# Mutational analysis of a minibinder against a globin-sensor domain protein

The target was a globin-sensor domain-containing protein from unclassified Candidatus Latescibacteria, possibly represented here by a single domain. Its site was a broad, mostly helical surface of hydrophobic patches and charged residues, many of them acidic. All structures and binding effects below were computed, not measured.

Target sequence: MEAIPYEVVEATWQEVAGSSVEEMIEAQKRFIAQQPNIVEFVAALSEDLGEKVAELGIYLVHLIWRVFERAGRDPAKTVSLDQVLQAFDTRQTWLVQLARIAKDIPEAEIEATDLKLKLTQPYLVRRVFEVFTGETDPELSKQDRAYLCFIMLAVIDALDQ

Starting binder, with 63 residues and three helices: MKLSKEELDLILDAVYGEAGSESRKALIERVRELRSSSPSVDLEELESGEEYFERAVRNGRFR

Modelled complex:
Amino acid sequence: MEAIPYEVVEATWQEVAGSSVEEMIEAQKRFIAQQPNIVEFVAALSEDLGEKVAELGIYLVHLIWRVFERAGRDPAKTVSLDQVLQAFDTRQTWLVQLARIAKDIPEAEIEATDLKLKLTQPYLVRRVFEVFTGETDPELSKQDRAYLCFIMLAVIDALDQ
Amino acid sequence: MKLSKEELDLILDAVYGEAGSESRKALIERVRELRSSSPSVDLEELESGEEYFERAVRNGRFR
């Protein structure tokens, strides 16, 4: 599993930002046809957090899939719902373990401590994080953004077959 | 990959944020409900997803 280069990730963001509404709707239909379980997963989980969270979540999972598509790394087969849920469980377990380690480290020592994120797609994940750390909309609470962010980590893992 | 301080704070808020406890429980229960579903895709959820996507694109908020 090779890391998708930053240039591919950034080109995807730029392409999507420059696309017409019609082009985006057609691309979303292609995505749903190929990966209905991922779309269902994100829609179901983000909707419970609010409509604005769902809008961001669905838009962002589209971007993630477009990165895999542009890289020629999108799965040929539909990722099963069970595979998506297992990726979510794995990331939740990892998130809790990371948080326990970070909680017990004095803040002055955090940067000296080797808290490495075990990721196969670091450039895509960093780009997703930039969306959430840069967001200031008061209707998108820090907690909702944090949950949506790790839902996206699970999606990335599910697509990185 | 090393996390920046801002990225680590985002993760810590997901686990230890005061406002997030009920949202986290709801997400876990929703994951369990999806796991108990038949292999069939929930067409209502896909339809909702399409509506949210179209709104996001038409509003241009996320560019």

Each mutant was made from the running best, initially the starting binder, and compared with it.

## 1. M1K + A14T + V41K

Binder Met1 lay against target Leu119, Pro122, Val125, Arg126 and Phe129, while Ala14 touched target Ala146 and Val41 touched target Pro36. The mutant was predicted to destabilize the complex and was dropped. It could not be placed reliably, perhaps because lysine brought charge to largely nonpolar contacts.

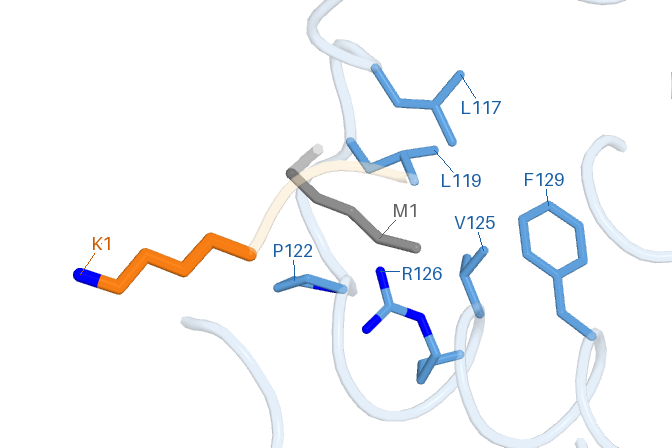
M1K is overlaid on the earlier pose near target Leu119, Val125 and Phe129, with the old side chain gray, the new one orange and target residues blue. Here and below, any dashes link polar atoms that lie close in one sampled model; the text goes by what most predictions agree on, which may be fewer bonds.

## 2. D42L + V57P + R58K

The backbone of binder loop residue Asp42 hydrogen-bonded to target Glu40. In helix 3, Val57 and Arg58 touched target Val21, with Val57 also reaching target Met24 and Tyr59. Strong destabilization was predicted, and no dependable binding mode emerged. Proline, which lacks a backbone NH, may have disrupted the helix.

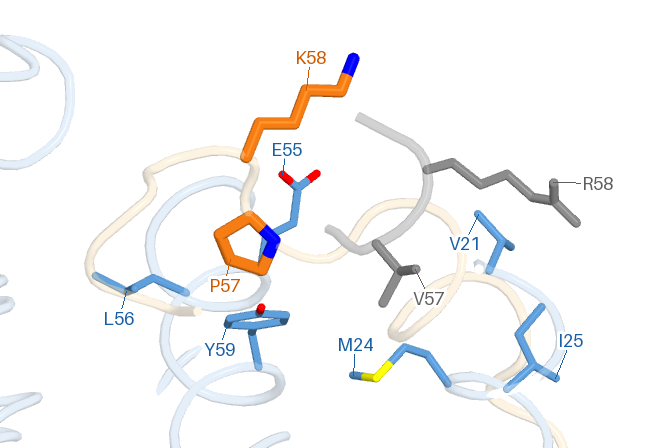
V57P + R58K is overlaid on the earlier pose near target Val21, Met24 and Tyr59.

## 3. L12I + L46V

Leu12 in binder helix 1 contacted target Ala99 and Ala102, and Leu46 in helix 3 contacted target Pro36, Val39 and Glu40. The pair was predicted to stabilize the complex and became the running best. Ile12 kept both partners, whereas Val46 gave up target Val39. Binder Leu3 gained target Phe129 and binder Ala14 gained target Tyr147, suggesting that the binder had settled differently.

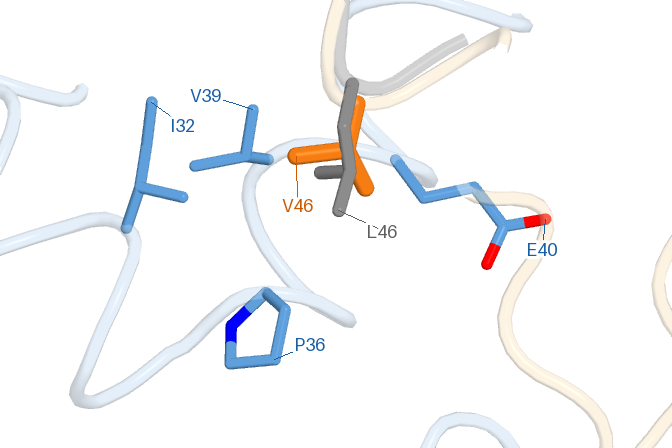
L46V is shown with target Ile32, Pro36, Val39 and Glu40.

## 4. S4D + E7R + A14V + L27V

Binder Ser4 had no steady partner, Glu7 in helix 1 formed a salt bridge with target Arg126, and Ala14 and Leu27 both touched target Tyr147. These mutations were predicted to destabilize the complex greatly. The binder's position became uncertain, plausibly in part because Arg7 replaced an attraction with a repulsion.

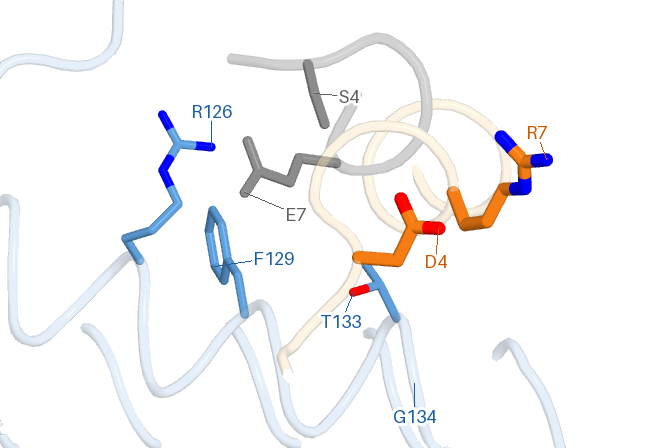
S4D + E7R is superimposed on the earlier pose beside target Arg126, Phe129 and Thr133.

## 5. E45L + V57R

In binder helix 3, Glu45 rested on target Glu40, Ala43 and Ala44, close to target Glu47. Val57 covered target Val21, Met24 and Tyr59. The prediction was a destabilized complex. Neither new residue held a steady contact, and arginine probably suited the hydrophobic patch poorly.

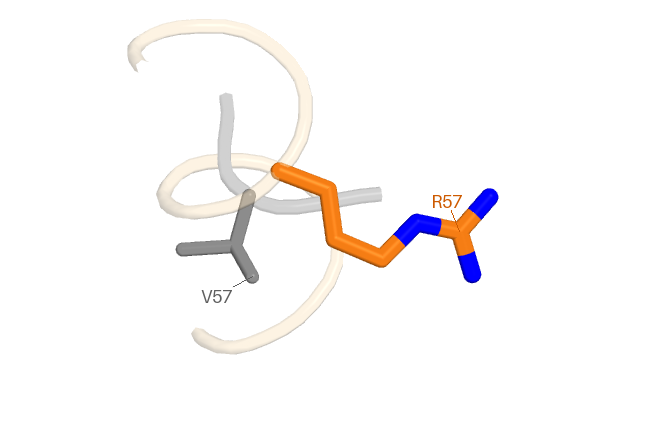
V57R is shown with the old binder laid onto the new pose and no target residue near enough to draw.

## 6. Y16F + S40D + V46L

Binder Tyr16 lay along target Ala99, Arg100 and Lys103, Ser40 grazed target Glu40 and Leu81, and Val46 touched target Pro36 and Glu40. This mutant was predicted to destabilize the complex. Phe16 kept its partners, Asp40 had none, and Leu46 added target Ile32 and Val39. Binder Met1, however, lost target Val125 and Phe129, which may have outweighed that gain.

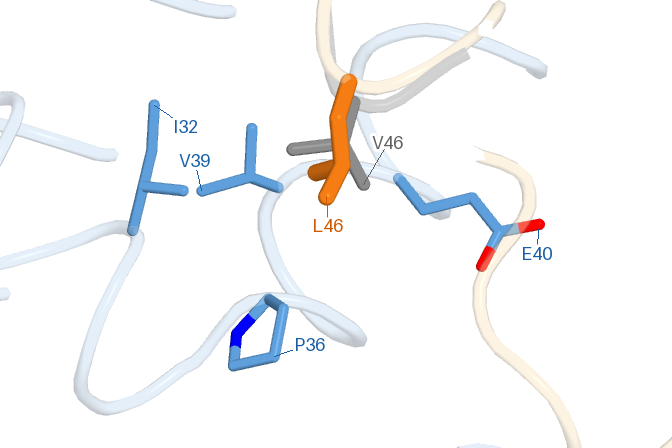
V46L is shown among target Ile32, Pro36, Val39 and Glu40.

## 7. E7I + S38T + V46I + E50Y

Binder Glu7 paired with target Arg126, and Ser38 hydrogen-bonded to target Asp82. Val46 touched target Pro36 and Glu40, and Glu50 touched target Ile32. A large destabilization was predicted. No reliable arrangement was found, and removing the salt bridge was one possible cause.

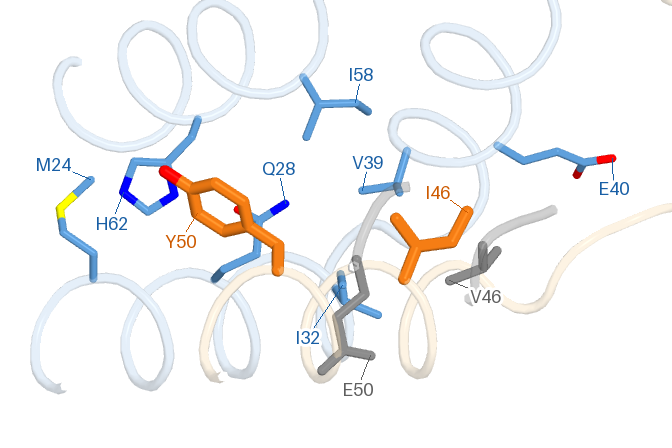
V46I + E50Y is overlaid on the earlier pose near target Gln28, Ile32 and Val39.

## 8. G17H + V46D

Binder loop residue Gly17 brushed target Gln143, while Val46 sat against target Pro36 and Glu40. The pair was predicted to destabilize the complex severely, leaving its geometry unresolved. Aspartate likely fitted badly beside a nonpolar proline and another acid, although losing glycine's flexibility could also have mattered.

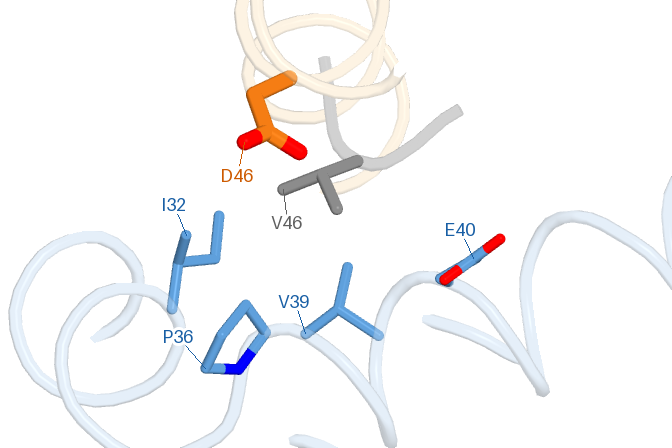
V46D is placed on the earlier pose beside target Pro36, Val39 and Glu40.

## 9. R30I + E50R + F53W

Arg30 in binder helix 2 formed salt bridges with target Glu47 and Asp48. In helix 3, Glu50 touched target Ile32, and Phe53 sat among target Met24, Gln28, Ile58, Tyr59 and His62. The complex was predicted to be strongly destabilized. New contacts could not be assigned, but isoleucine cannot form salt bridges, and tryptophan may have overfilled the pocket.

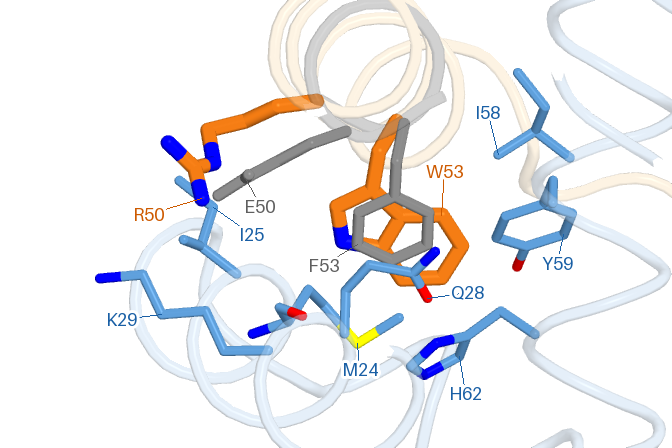
E50R + F53W is shown with target Met24, Gln28, Tyr59 and His62.

## 10. E6P + I11R + F53L

In binder helix 1, Glu6 touched target Thr133, and Ile11 met target Leu95, Ala99 and Phe150. Phe53 occupied the pocket beside target Tyr59. Together the mutations were predicted to destabilize the complex greatly. No trustworthy placement resulted, possibly because Arg11 put charge on a hydrophobic face or Pro6 disturbed the helix.

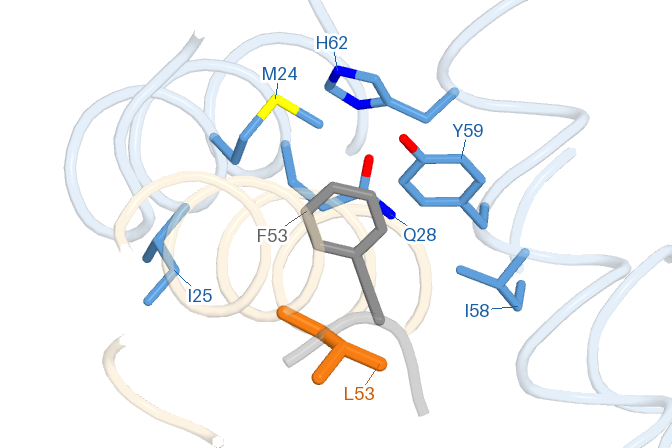
F53L is overlaid on the earlier pose among target Met24, Ile58, Tyr59 and His62.

## 11. E7D + A14R + E45S + R58K

Binder Glu7 paired with target Arg126, and Ala14 faced target Tyr147 and Phe150. Glu45 lay on target Glu40, Ala43 and Ala44, and Arg58 on target Val21. Severe destabilization was predicted, with no well-defined binding mode. Burying a charge at position 14 was a plausible but unisolated cause.

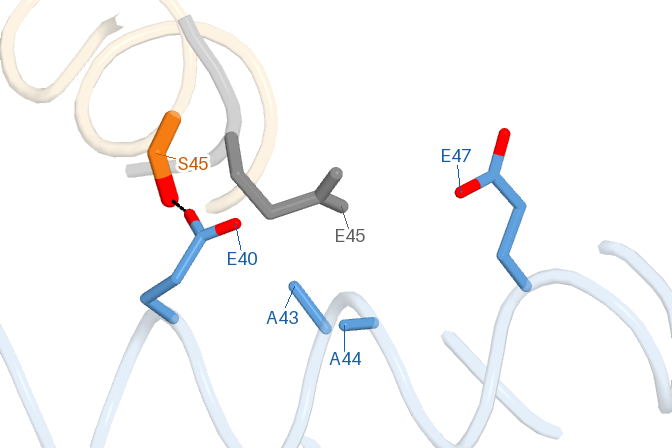
E45S is shown with target Glu40, Ala43, Ala44 and Glu47.

## 12. R24M + R55N + R61D

Binder Arg24 touched target Tyr147, Arg55 formed salt bridges with target Glu51 and Glu55, and Arg61 sat near the like charge of target Lys52. Replacing all three was predicted to destabilize the complex. Met24 added target Phe150 and Asp61 paired with target Lys52, but Asn55 lost both salt bridges, which may have cost more.

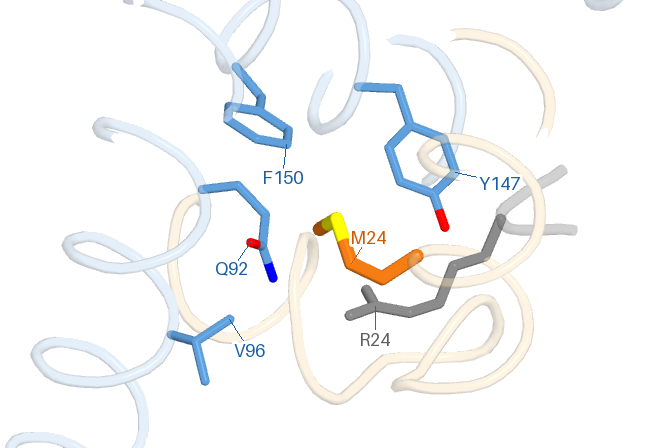
R24M is shown with target Gln92, Val96, Tyr147 and Phe150.

## 13. R24L + K25Q + E45K

In binder helix 2, Arg24 touched target Tyr147 and Lys25 had no steady partner. Glu45 lay near the like charge of target Glu47. The mutant was predicted to stabilize the complex and became the running best. Leu24 contacted target Tyr147 and Phe150, Gln25 stayed unengaged, and Lys45 formed a salt bridge with target Glu47. Turning repulsion into attraction probably contributed.

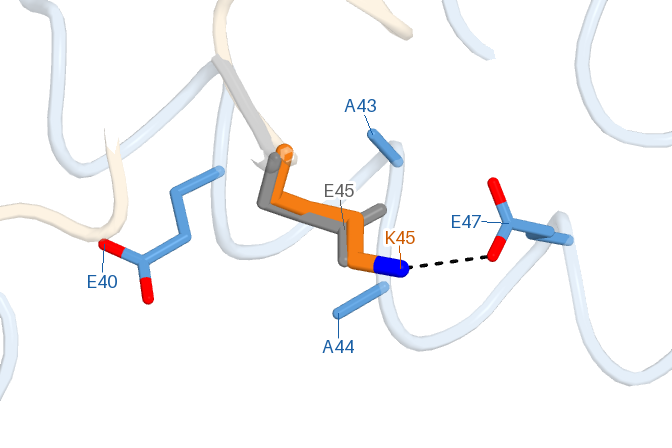
E45K is shown beside target Glu40, Ala43, Ala44 and Glu47.

## 14. A19P + I28V + E50R

Binder loop residue Ala19 skimmed target Gln143 and Tyr147, Ile28 touched target Gln92, and Glu50 touched target Ile32. Stabilization was predicted, and all three mutations were carried forward. Pro19 made no steady contact, and Arg50 kept its partner. Val28 now met target Leu45 and Phe88, arguably a better hydrophobic match. The tolerance of E50R here pointed to R30I or F53W as the liability in mutant 9.

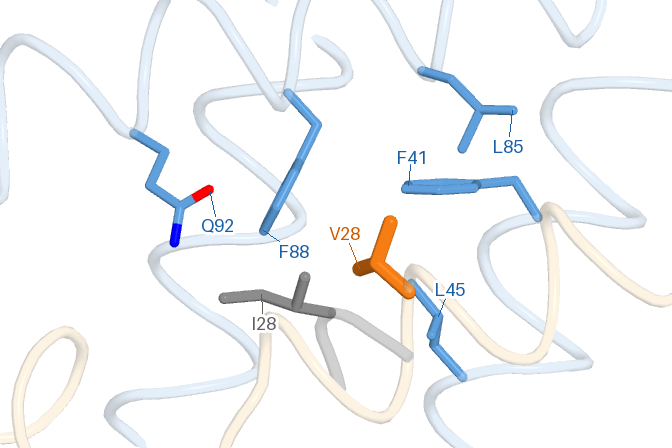
I28V is shown with target Leu45, Phe88 and Gln92.

## 15. E18Q + L24M + F53L

Binder Glu18 touched target Gln143, Leu24 met target Phe88, Tyr147, Phe150 and Ile151, and Phe53 filled the pocket beside target Tyr59. This set was predicted to destabilize the complex. Every partner was retained, and Gln18 added a backbone hydrogen bond to target Gln143, so the contacts did not explain the result.

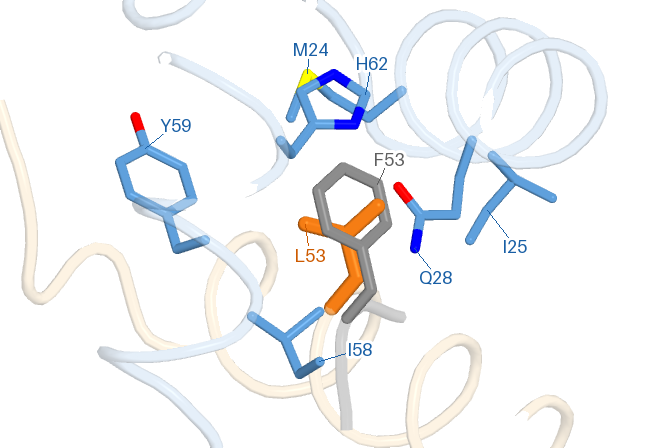
F53L is shown among target Met24, Gln28, Ile58, Tyr59 and His62.

## 16. E18L + R61A + F62G + R63S

Binder Glu18 touched target Gln143. In the binder's tail, Arg61 paired with target Glu55 and Asp137, Phe62 lay on target Glu55, Leu56 and Tyr59, and Arg63 hydrogen-bonded to the backbone of target Ser19. The mutations were predicted to destabilize the complex greatly. The binder shifted, and Leu18 reached target Gln92, Leu95 and Phe150. All three shortened tail residues disengaged, which likely removed an anchor.

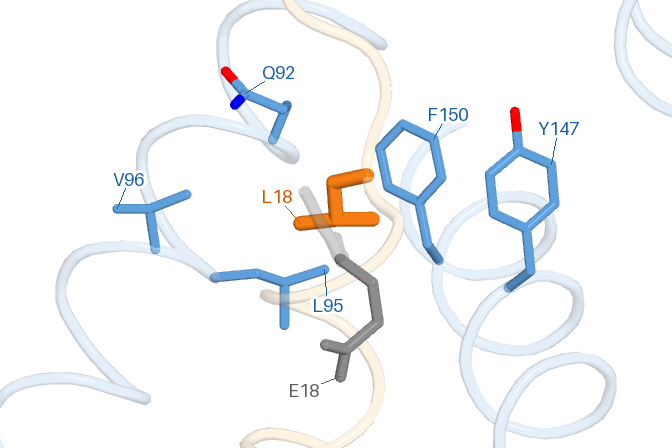
E18L is shown near target Gln92, Leu95 and Phe150, with the old binder laid onto the new pose.

## 17. E7D + A14F + V41P + F62Y

Binder Glu7 paired with target Arg126, and Ala14 touched target Ala146 and Phe150. Val41 met target Pro36, and Phe62 covered target Glu55, Leu56 and Tyr59. Predicted to stabilize the complex, this mutant became the running best. Those contacts persisted, while Phe14 added target Leu95 and Tyr147 and Tyr62 hydrogen-bonded to the backbone of target Lys52. Fuller aromatic packing and the new hydroxyl may both have helped.

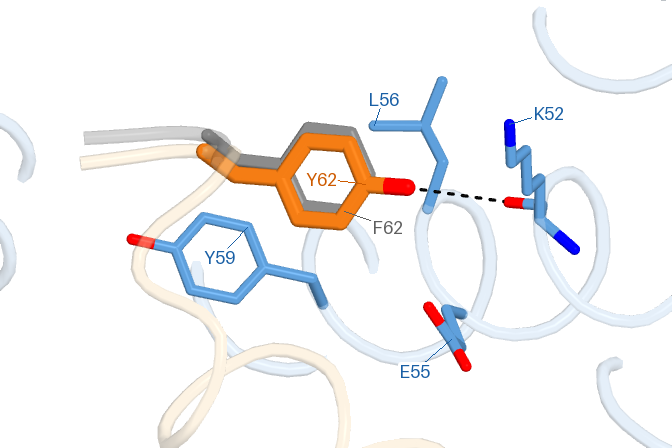
F62Y is shown with target Lys52, Glu55, Leu56 and Tyr59.

## 18. E22L + A56N + R61P

Binder loop residue Glu22 touched target Leu49 and Gln143, near target Asp144. Ala56 in helix 3 fitted against target Glu55 and Tyr59, and Arg61 touched target Lys52. A large destabilization was predicted. Leu22 contacted target Leu49, Asp144 and Tyr147, Asn56 moved to target Ile58, and Pro61 met target Glu55. The larger, polar asparagine may have upset close helix packing, or proline may have redirected the tail.

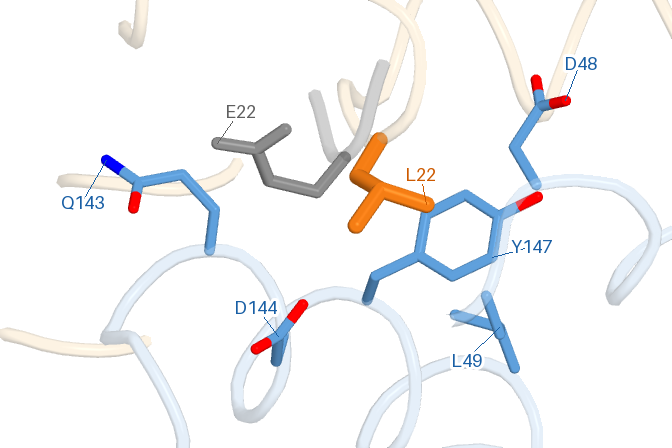
E22L is shown with target Leu49, Gln143, Asp144 and Tyr147.

## Final design and target preferences

Mutant 17 was the best overall and was predicted to form a far more stable complex than the starting binder. It carried E7D + L12I + A14F + A19P + R24L + K25Q + I28V + V41P + E45K + L46V + E50R + F62Y.

Final sequence: MKLSKEDLDLIIDFVYGEPGSESLQALVERVRELRSSSPSPDLEKVESGREYFERAVRNGRYR

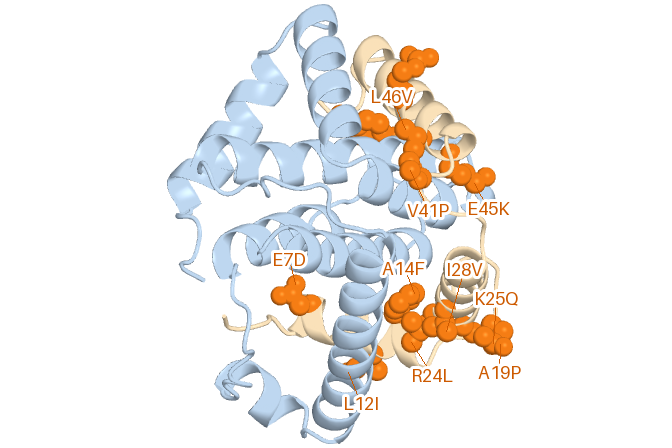
The whole final complex is shown with the target pale blue, the binder pale orange and side chains that differ from the start as orange spheres.

Because mutations always came in groups, individual preferences remained inferences. The predictions favored hydrophobic contacts from all three binder helices. Ile11, Phe14 and Val15 gathered around target Leu95, and Leu27, Val28 and Val31 around target Phe88. Aromatic Phe53, small Ala56 and Val57 surrounded target Tyr59, joined by Tyr62 from the tail.

They also favored complementary charges: an acid at binder position 7 for target Arg126, and bases at positions 30, 35, 45 and 55 for target Asp48, Asp89, Glu47 and Glu55, respectively. Combinations to avoid, by the same predictions, placed charge at binder positions 11, 14, 46 or 57, removed the salt bridges at 7, 30 or 55, replaced Phe53 or Ala56, put proline within a helix, or stripped the tail of its large side chains.